Side-chain swaps in a nanobody against an odorant-binding protein from Cinara cedri

The surface covered by the binder was a patchwork of helices and loops, with both charged and nonpolar side chains, on insect odorant-binding protein A10/ejaculatory bulb-specific protein 3 of Cinara cedri. All structures and binding outcomes described here were predicted, and none was measured.

Target sequence: MNSSIALALFCLLSMHFGCPTAKPATDNDEEIKDVKEYLKRFDNLDVDQILSSDRLLDSHIKCYLNTAPCIPIARDLKRALPIVASNGCKDCNDIQIKNIKKALAYVKTKRAPEWTQMVALYDPTGTNLSKFLTD

Starting nanobody (VHH): QVQLQESGGGLVQAGGSLRLSCVASGRISSDYKAVWFRQAPGKERKFVAAISTRGPDLAESVKGRFTISRDNAKNTVHLQMNSLKPEDTAVYYCHSYDFEKFVEYWGKGTQVTVSS

Backbone model:
Amino acid sequence: MNSSIALALFCLLSMHFGCPTAKPATDNDEEIKDVKEYLKRFDNLDVDQILSSDRLLDSHIKCYLNTAPCIPIARDLKRALPIVASNGCKDCNDIQIKNIKKALAYVKTKRAPEWTQMVALYDPTGTNLSKFLTD
Amino acid sequence: QVQLQESGGGLVQAGGSLRLSCVASGRISSDYKAVWFRQAPGKERKFVAAISTRGPDLAESVKGRFTISRDNAKNTVHLQMNSLKPEDTAVYYCHSYDFEKFVEYWGKGTQVTVSS
Repeated sequence: MNSSIALALFCLLSMHFGCPTAKPATDNDEEIKDVKEYLKRFDNLDVDQILSSDRLLDSHIKCYLNTAPCIPIARDLKRALPIVASNGCKDCNDIQIKNIKKALAYVKTKRAPEWTQMVALYDPTGTNLSKFLTD
Repeated sequence: QVQLQESGGGLVQAGGSLRLSCVASGRISSDYKAVWFRQAPGKERKFVAAISTRGPDLAESVKGRFTISRDNAKNTVHLQMNSLKPEDTAVYYCHSYDFEKFVEYWGKGTQVTVSS
């Protein structure tokens, strides 16, 4: 269990009122009721910034694999993986589709063992993400 | 809201067997994927086994000793653990993902302790 109260130290005096705490990996998430609205949070995502930093990419991948806590943007992206895997990003705009394809292709080629684990976790058929990348 | 509950943990001697169960307390879509993770004290959580419509996936460290199966009618996933070793000692967590609602679910864990 991860507790906001035990982590009140994250809310030190200068920034601490209303300070968000990292949600523990074992907490259940709230249902996404409107996928298109949810995806708008990625409209300004800089995929190249994430992919170009080994440290930042490692942080994201460990979050997706449930082996380390998530920073907020990684948590949001983690939730998007099965959406893409389930419906081919039918609710995405063209920029989001381009960015998602770039990121997934990079991970598949440069982090193949981790790619396999991500598919096992988030791809309902095991083949949808691969098909998305070839289309 | 779906809740996952693990059971079947306990104390067992090395070489013994345990069967873990994870029961979902609500309807999960037929497309869901079930996963077992484990976490020893002070260690990172590690993947153990998953089962999906494509069949099982097992971590290398447990292949040949563990099997995973699913009973969709009962919303239950089982992890059969044979030839247990002290290094298998951990809290075992059930994890599931609902691909219709785009929600993940975690159980609270069940302790497995393997004595030498």

Numbering runs sequentially along each chain and follows no antibody scheme. Swaps always refer to the binder. Each mutant was built from and compared with the incumbent, the best design up to that point.

1. Modeling suggested that, upon K33L/D57P, the binder lost affinity for the target. Lys33 in CDR1 had lain against target Ala120 and hydrogen-bonded to its backbone, while Asp57 in CDR2 had only grazed that residue. The mutant could not be placed reliably. Leucine cannot make the side-chain hydrogen bond and proline constrains the backbone, so either swap could have been responsible.

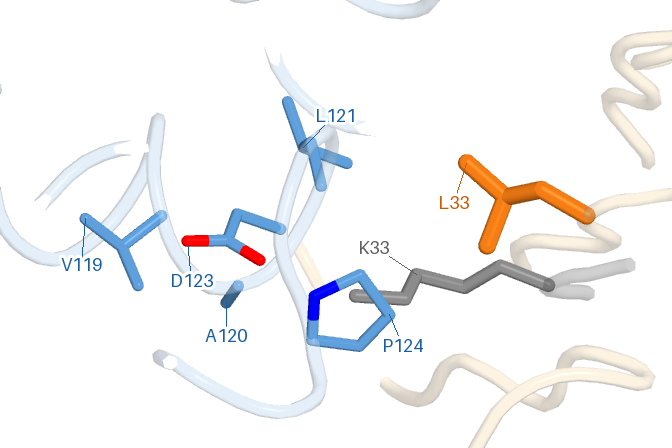
The K33L swap near target Ala120, Leu121 and Asp123, with the old side chain gray, the new one orange and target residues blue. Only one of the repeated predictions is pictured each time, with dashes for its possible hydrogen bonds; the description keeps to bonds found in a majority of the models.

2. Against the target, K101V/F102Q made for a far worse predicted binder. In CDR3, Lys101 had rested on target Glu31, and Phe102 had covered target Pro82, Ile83 and Ser86 while its backbone hydrogen-bonded to Arg79. No dependable binding mode emerged. Removing a positive charge beside an acid and an aromatic ring from a largely nonpolar patch may both have been costly.

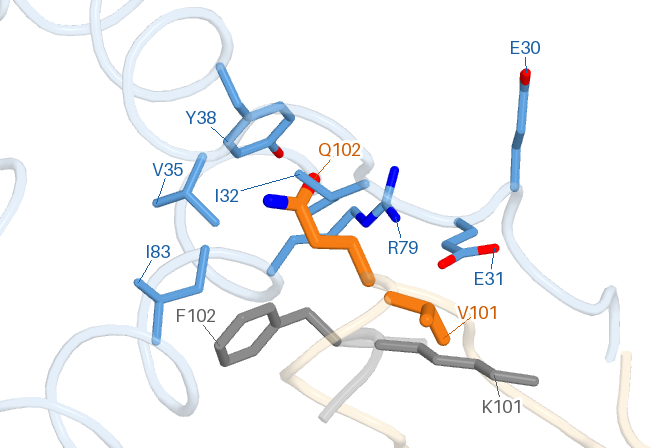
K101V/F102Q laid onto the earlier design's pose, near target Glu31, Ile32, Arg79 and Ile83.

3. The F99T/F102Y mutant seemed, in the model, to bind about as strongly as the incumbent. Phe99 in CDR3 had contacted target Pro82, Tyr122 and Pro124, whereas threonine found no lasting partner. Tyr102 kept the backbone bond to target Arg79 and lay against Ile32, Val35 and Ile83. Binder Lys101 gained a main-chain hydrogen bond with target Ile32, and binder Arg54 reached Pro124, which perhaps offset the lost ring.

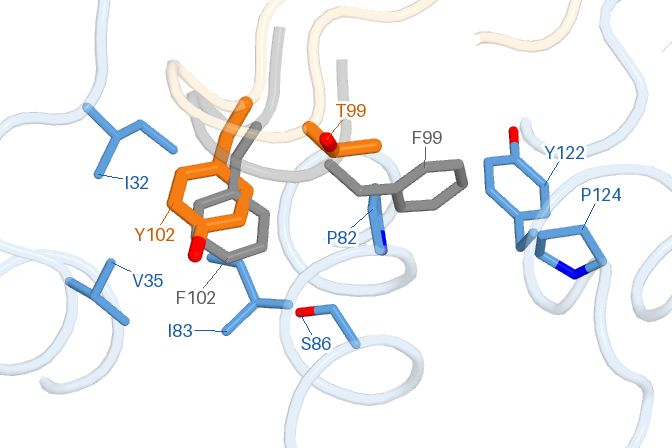
F99T/F102Y among target Ile32, Val35, Pro82, Ile83, Tyr122 and Pro124.

4. In the calculations, Y105H appeared to be neutral. Tyr105 in CDR3 had no persistent contact with the target, and histidine merely brushed target Asn28, as befits a peripheral position. The backbone bond from binder Phe102 to target Arg79 disappeared without evident cost.

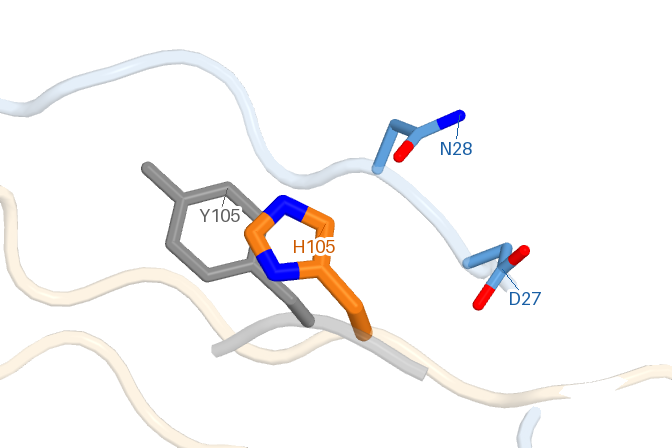
Y105H beside target Asp27 and Asn28.

5. As for R54W/Y97R, the binder ended up with weaker predicted binding. Arg54 in CDR2 had touched target Thr125, and Tyr97 in CDR3 had leaned on target Pro82. The mutant's placement was uncertain. Arginine at 97 would bring positive charge toward target Lys78 and Arg79, and a rigid tryptophan might fit poorly at 54, but the two effects were not separated.

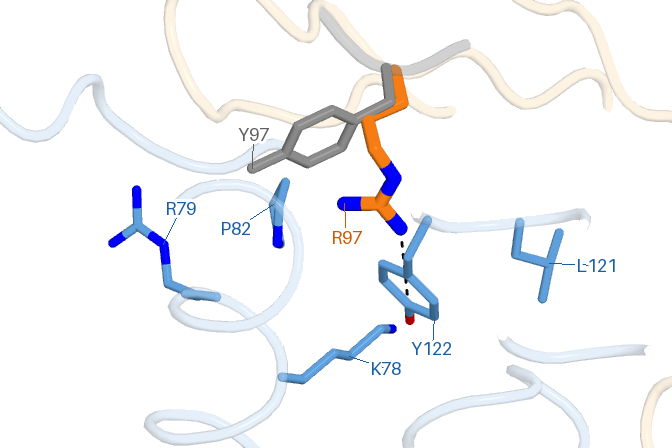
Y97R near target Lys78, Arg79, Pro82 and Tyr122.

6. Modeling suggested that, upon F99Y/F102M, the binder lost much of its affinity. Both original CDR3 rings had packed against target Pro82, with Phe99 extending to Tyr122 and Pro124 and Phe102 to Ile83 and Ser86. No convincing complex was obtained. Flexible methionine may have replaced a flat ring poorly, or the added hydroxyl at 99 may have lacked room.

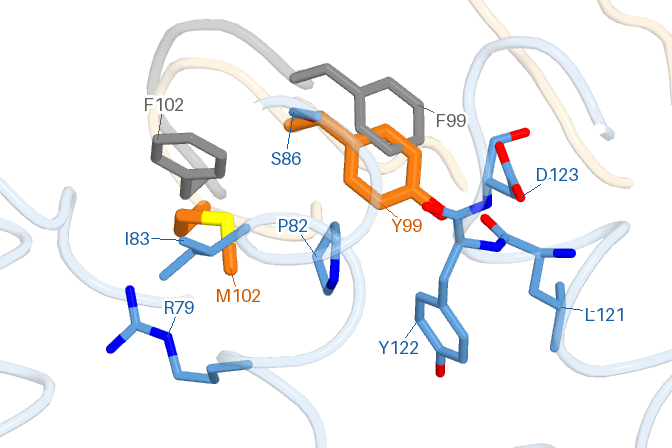
F99Y/F102M laid onto the earlier design's pose, near target Pro82, Ile83, Ser86 and Tyr122.

7. V103L was predicted to make a better binder against the target. Val103 in CDR3 had scarcely reached the target's acidic loop of Asp29, Glu30 and Glu31, whereas leucine settled against Asp29 and Glu31. Its extra length probably let it meet the nonpolar portions of these residues. Although binder Phe102 lost its backbone bond to target Arg79, this mutant became the incumbent.

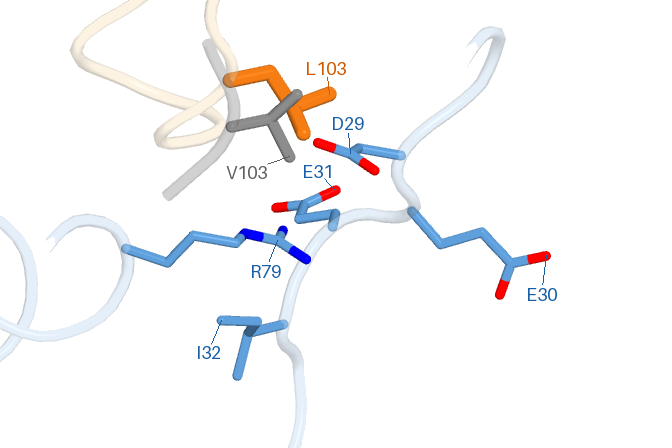
V103L beside target Asp29, Glu30 and Glu31.

8. The R54G/Y97W mutant was expected to bind more strongly than the incumbent. Tyr97 had contacted only target Pro82, but tryptophan spanned Lys78, Arg79, Pro82 and Tyr122, plausibly because its broad ring suited both the rings and the long aliphatic stems there. Position 54 skimmed target Pro124 and Thr125 before and after. The binder also shifted: its Val35 and Phe37 met target Leu121, and its Lys33 bonded to the Asp123 backbone, while its Glu44, Arg45 and Phe102 lost packing against target Lys62, Thr67 and Ser86, respectively. Neither swap was tested alone, and both were carried forward.

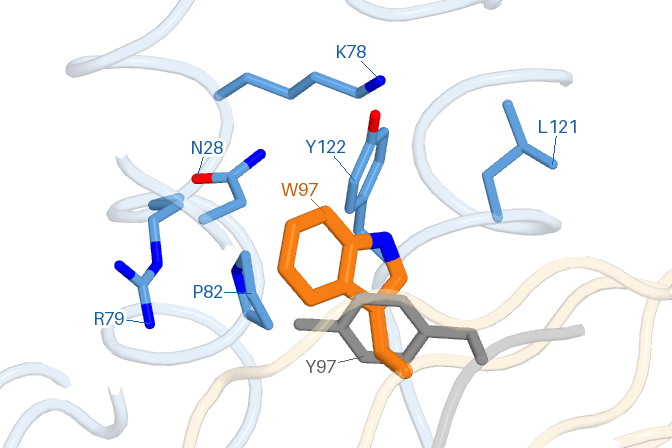
Y97W among target Lys78, Arg79, Pro82 and Tyr122.

9. In the calculations, L103N appeared to compromise binding. Leu103 had by then covered target Asp29, Glu30 and Glu31, whereas asparagine touched Asn28 and hydrogen-bonded to Arg79. Binder Lys101 lost its contacts with target Glu31 and Ile32, and Lys33 lost its bond to Asp123. The new polar bond apparently did not make up for releasing the acidic loop.

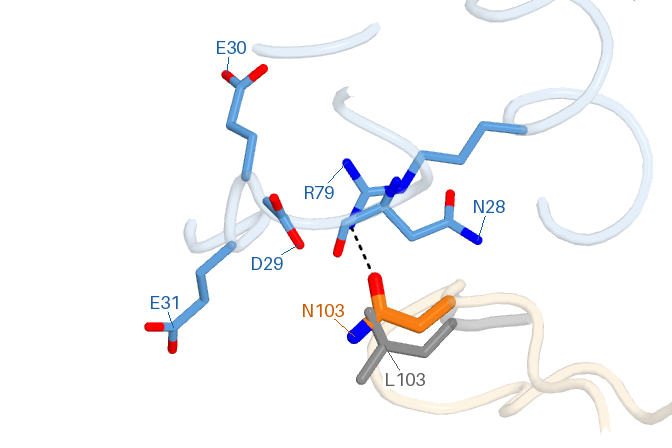
L103N near target Asn28, Asp29, Glu31 and Arg79.

10. With G54Y, the binder ended up binding far worse in the model. Glycine had only skimmed target Pro124 and Thr125. Tyrosine packed against Thr125, but neighboring binder Thr53 lost a hydrogen bond to the Pro124 backbone, and binder Lys33 came off Leu121. The ring may have kept CDR2 from approaching the target loop closely.

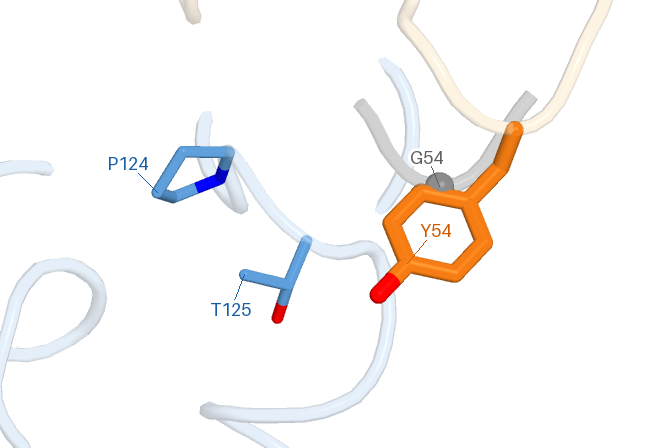
G54Y beside target Pro124 and Thr125.

11. Modeling suggested that, upon K33V/D57Y, the binder gained affinity. Lys33 had contacted target Ala120, Leu121 and Asp123, hydrogen-bonding to the backbones of Ala120 and Asp123. Valine gave up those bonds and nestled against Leu121 and Pro124, while Tyr57 lay on Ala120 as aspartate had. Replacing two charged groups probably suited this nonpolar stretch, though the contribution of each was unknown. Both swaps joined the incumbent.

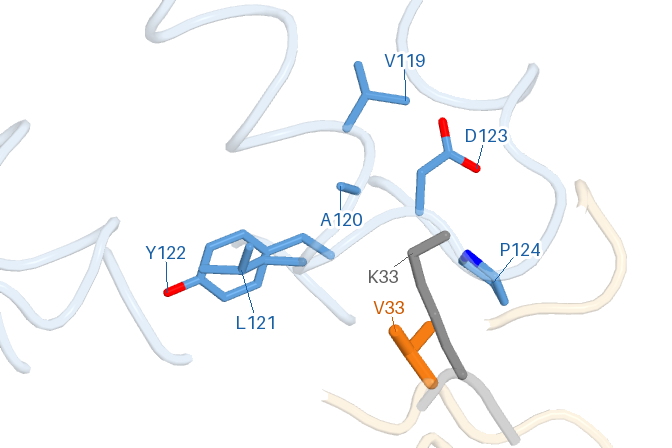
K33V near target Ala120, Leu121, Asp123 and Pro124.

12. Against the target, G54D/L103F made for a much poorer binder by prediction. Gly54 had sat at the edge of target Pro124 and Thr125, and Leu103 against Asp29, Glu30 and Glu31. The mutant had no well-defined position on the target. Aspartate may have disturbed the close approach of CDR2, or phenylalanine may have been too bulky for the acidic loop.

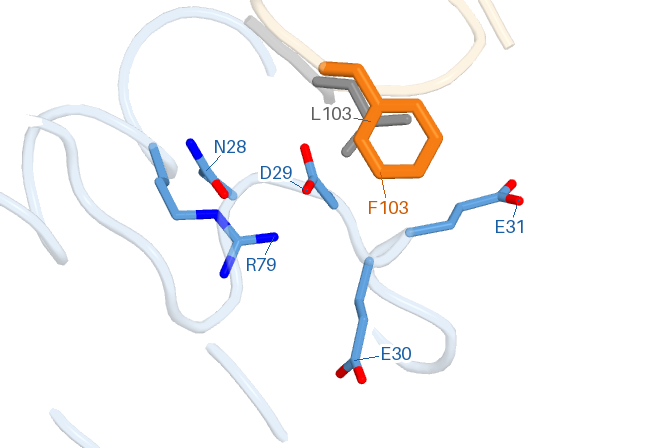
L103F near target Asp29, Glu30, Glu31 and Arg79.

13. The K101R mutant seemed to match the incumbent in computed binding strength. Like lysine, arginine rested on target Glu31 and shared a main-chain hydrogen bond with Ile32. It added a salt bridge to Glu31, but such pairs often yield little when exposed to water. The swap was not kept.

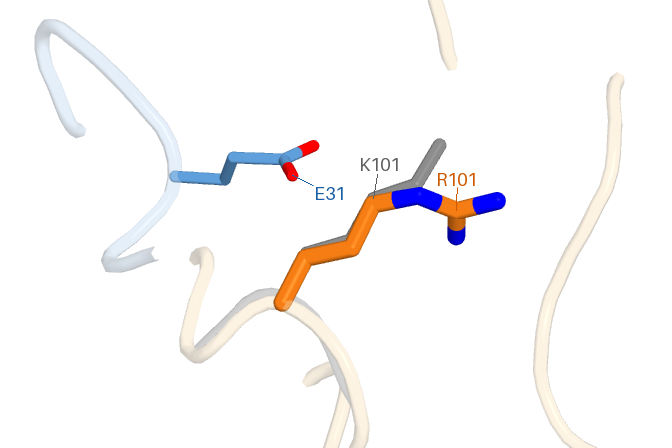
K101R beside target Glu31.

14. In the calculations, K101R/F102Y appeared to leave binding unchanged. Arg101 reproduced the lysine's contacts, this time without a salt bridge. Tyr102, like the incumbent's phenylalanine, packed against target Ile32, Val35, Pro82 and Ile83 and bonded to Arg79 through its backbone. The ring seemed to do the work, with no benefit from the hydroxyl, and the incumbent stayed.

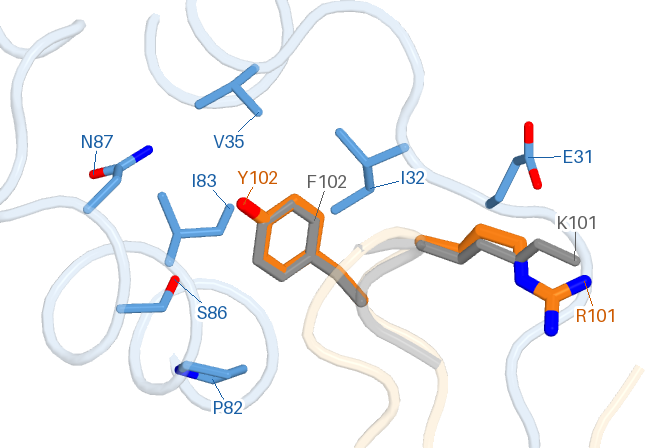
K101R/F102Y among target Glu31, Ile32, Val35, Pro82 and Ile83.

15. As for G55R/K101R, the binder ended up with far weaker predicted binding. Arg101 preserved the contacts with target Glu31 and Ile32, and neither glycine nor arginine at 55 engaged the target consistently. However, binder Thr53 lost both hydrogen bonds to target Pro124, and binder Ala50 left Ala120. Since K101R alone had been neutral, G55R was the likely cause, perhaps because the CDR2 turn needed glycine's backbone freedom.

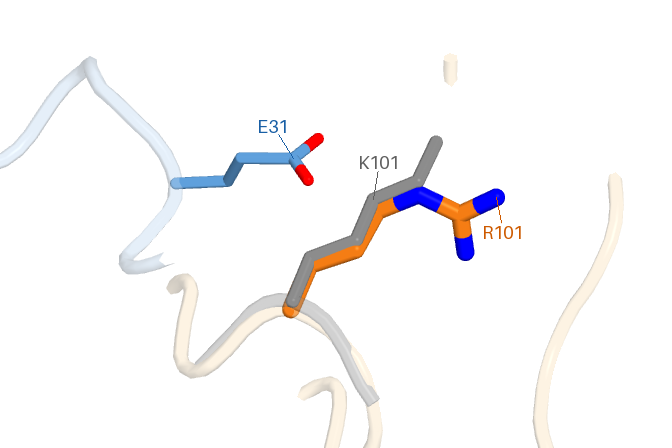
K101R in this mutant, beside target Glu31.

The best design overall was that of mutant 11, carrying K33V/R54G/D57Y/Y97W/V103L. It was predicted to bind far better than the starting nanobody, with a confidently modeled interface.

Its sequence: QVQLQESGGGLVQAGGSLRLSCVASGRISSDYVAVWFRQAPGKERKFVAAISTGGPYLAESVKGRFTISRDNAKNTVHLQMNSLKPEDTAVYYCHSWDFEKFLEYWGKGTQVTVSS

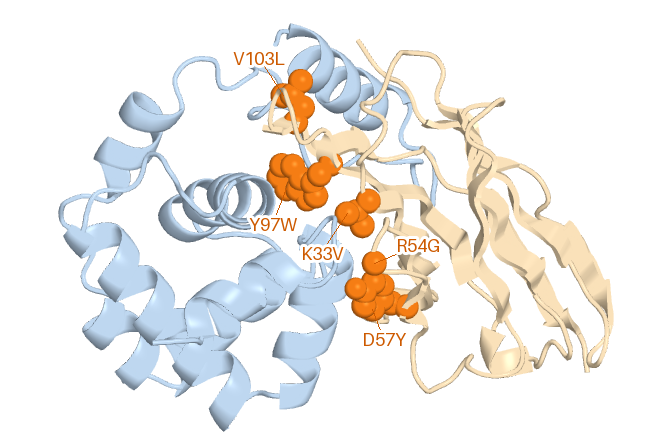
The whole final complex, with the target pale blue, the binder pale orange and side chains that differ from the start as orange spheres.

The predictions favored aromatic CDR3 side chains around target Pro82: tryptophan at 97, reaching Lys78, Arg79 and Tyr122, and phenylalanine or tyrosine at 102, covering Ile32, Val35 and Ile83. Phe99 bridged target Pro82 and Pro124, although one neutral mutant did without it. Along the target's acidic loop, leucine was preferred at 103, and lysine or arginine served equally at 101. Binder Glu104 and Glu44 formed salt bridges with target Lys78 and Lys62, though neither was varied.

Over target Ala120, Leu121 and Pro124, the models favored uncharged packing from the pair Val33 and Tyr57, alongside binder Val35, Phe37, Phe47 and Ala50. Glycines at 54 and 55 appeared to help keep binder Thr53 bonded to the Pro124 backbone. The predictions argued against tyrosine at 54, arginine at 55 and asparagine at 103 and, less certainly because the swaps came in pairs, against tryptophan or aspartate at 54 and the loss of the ring at 97 or 102.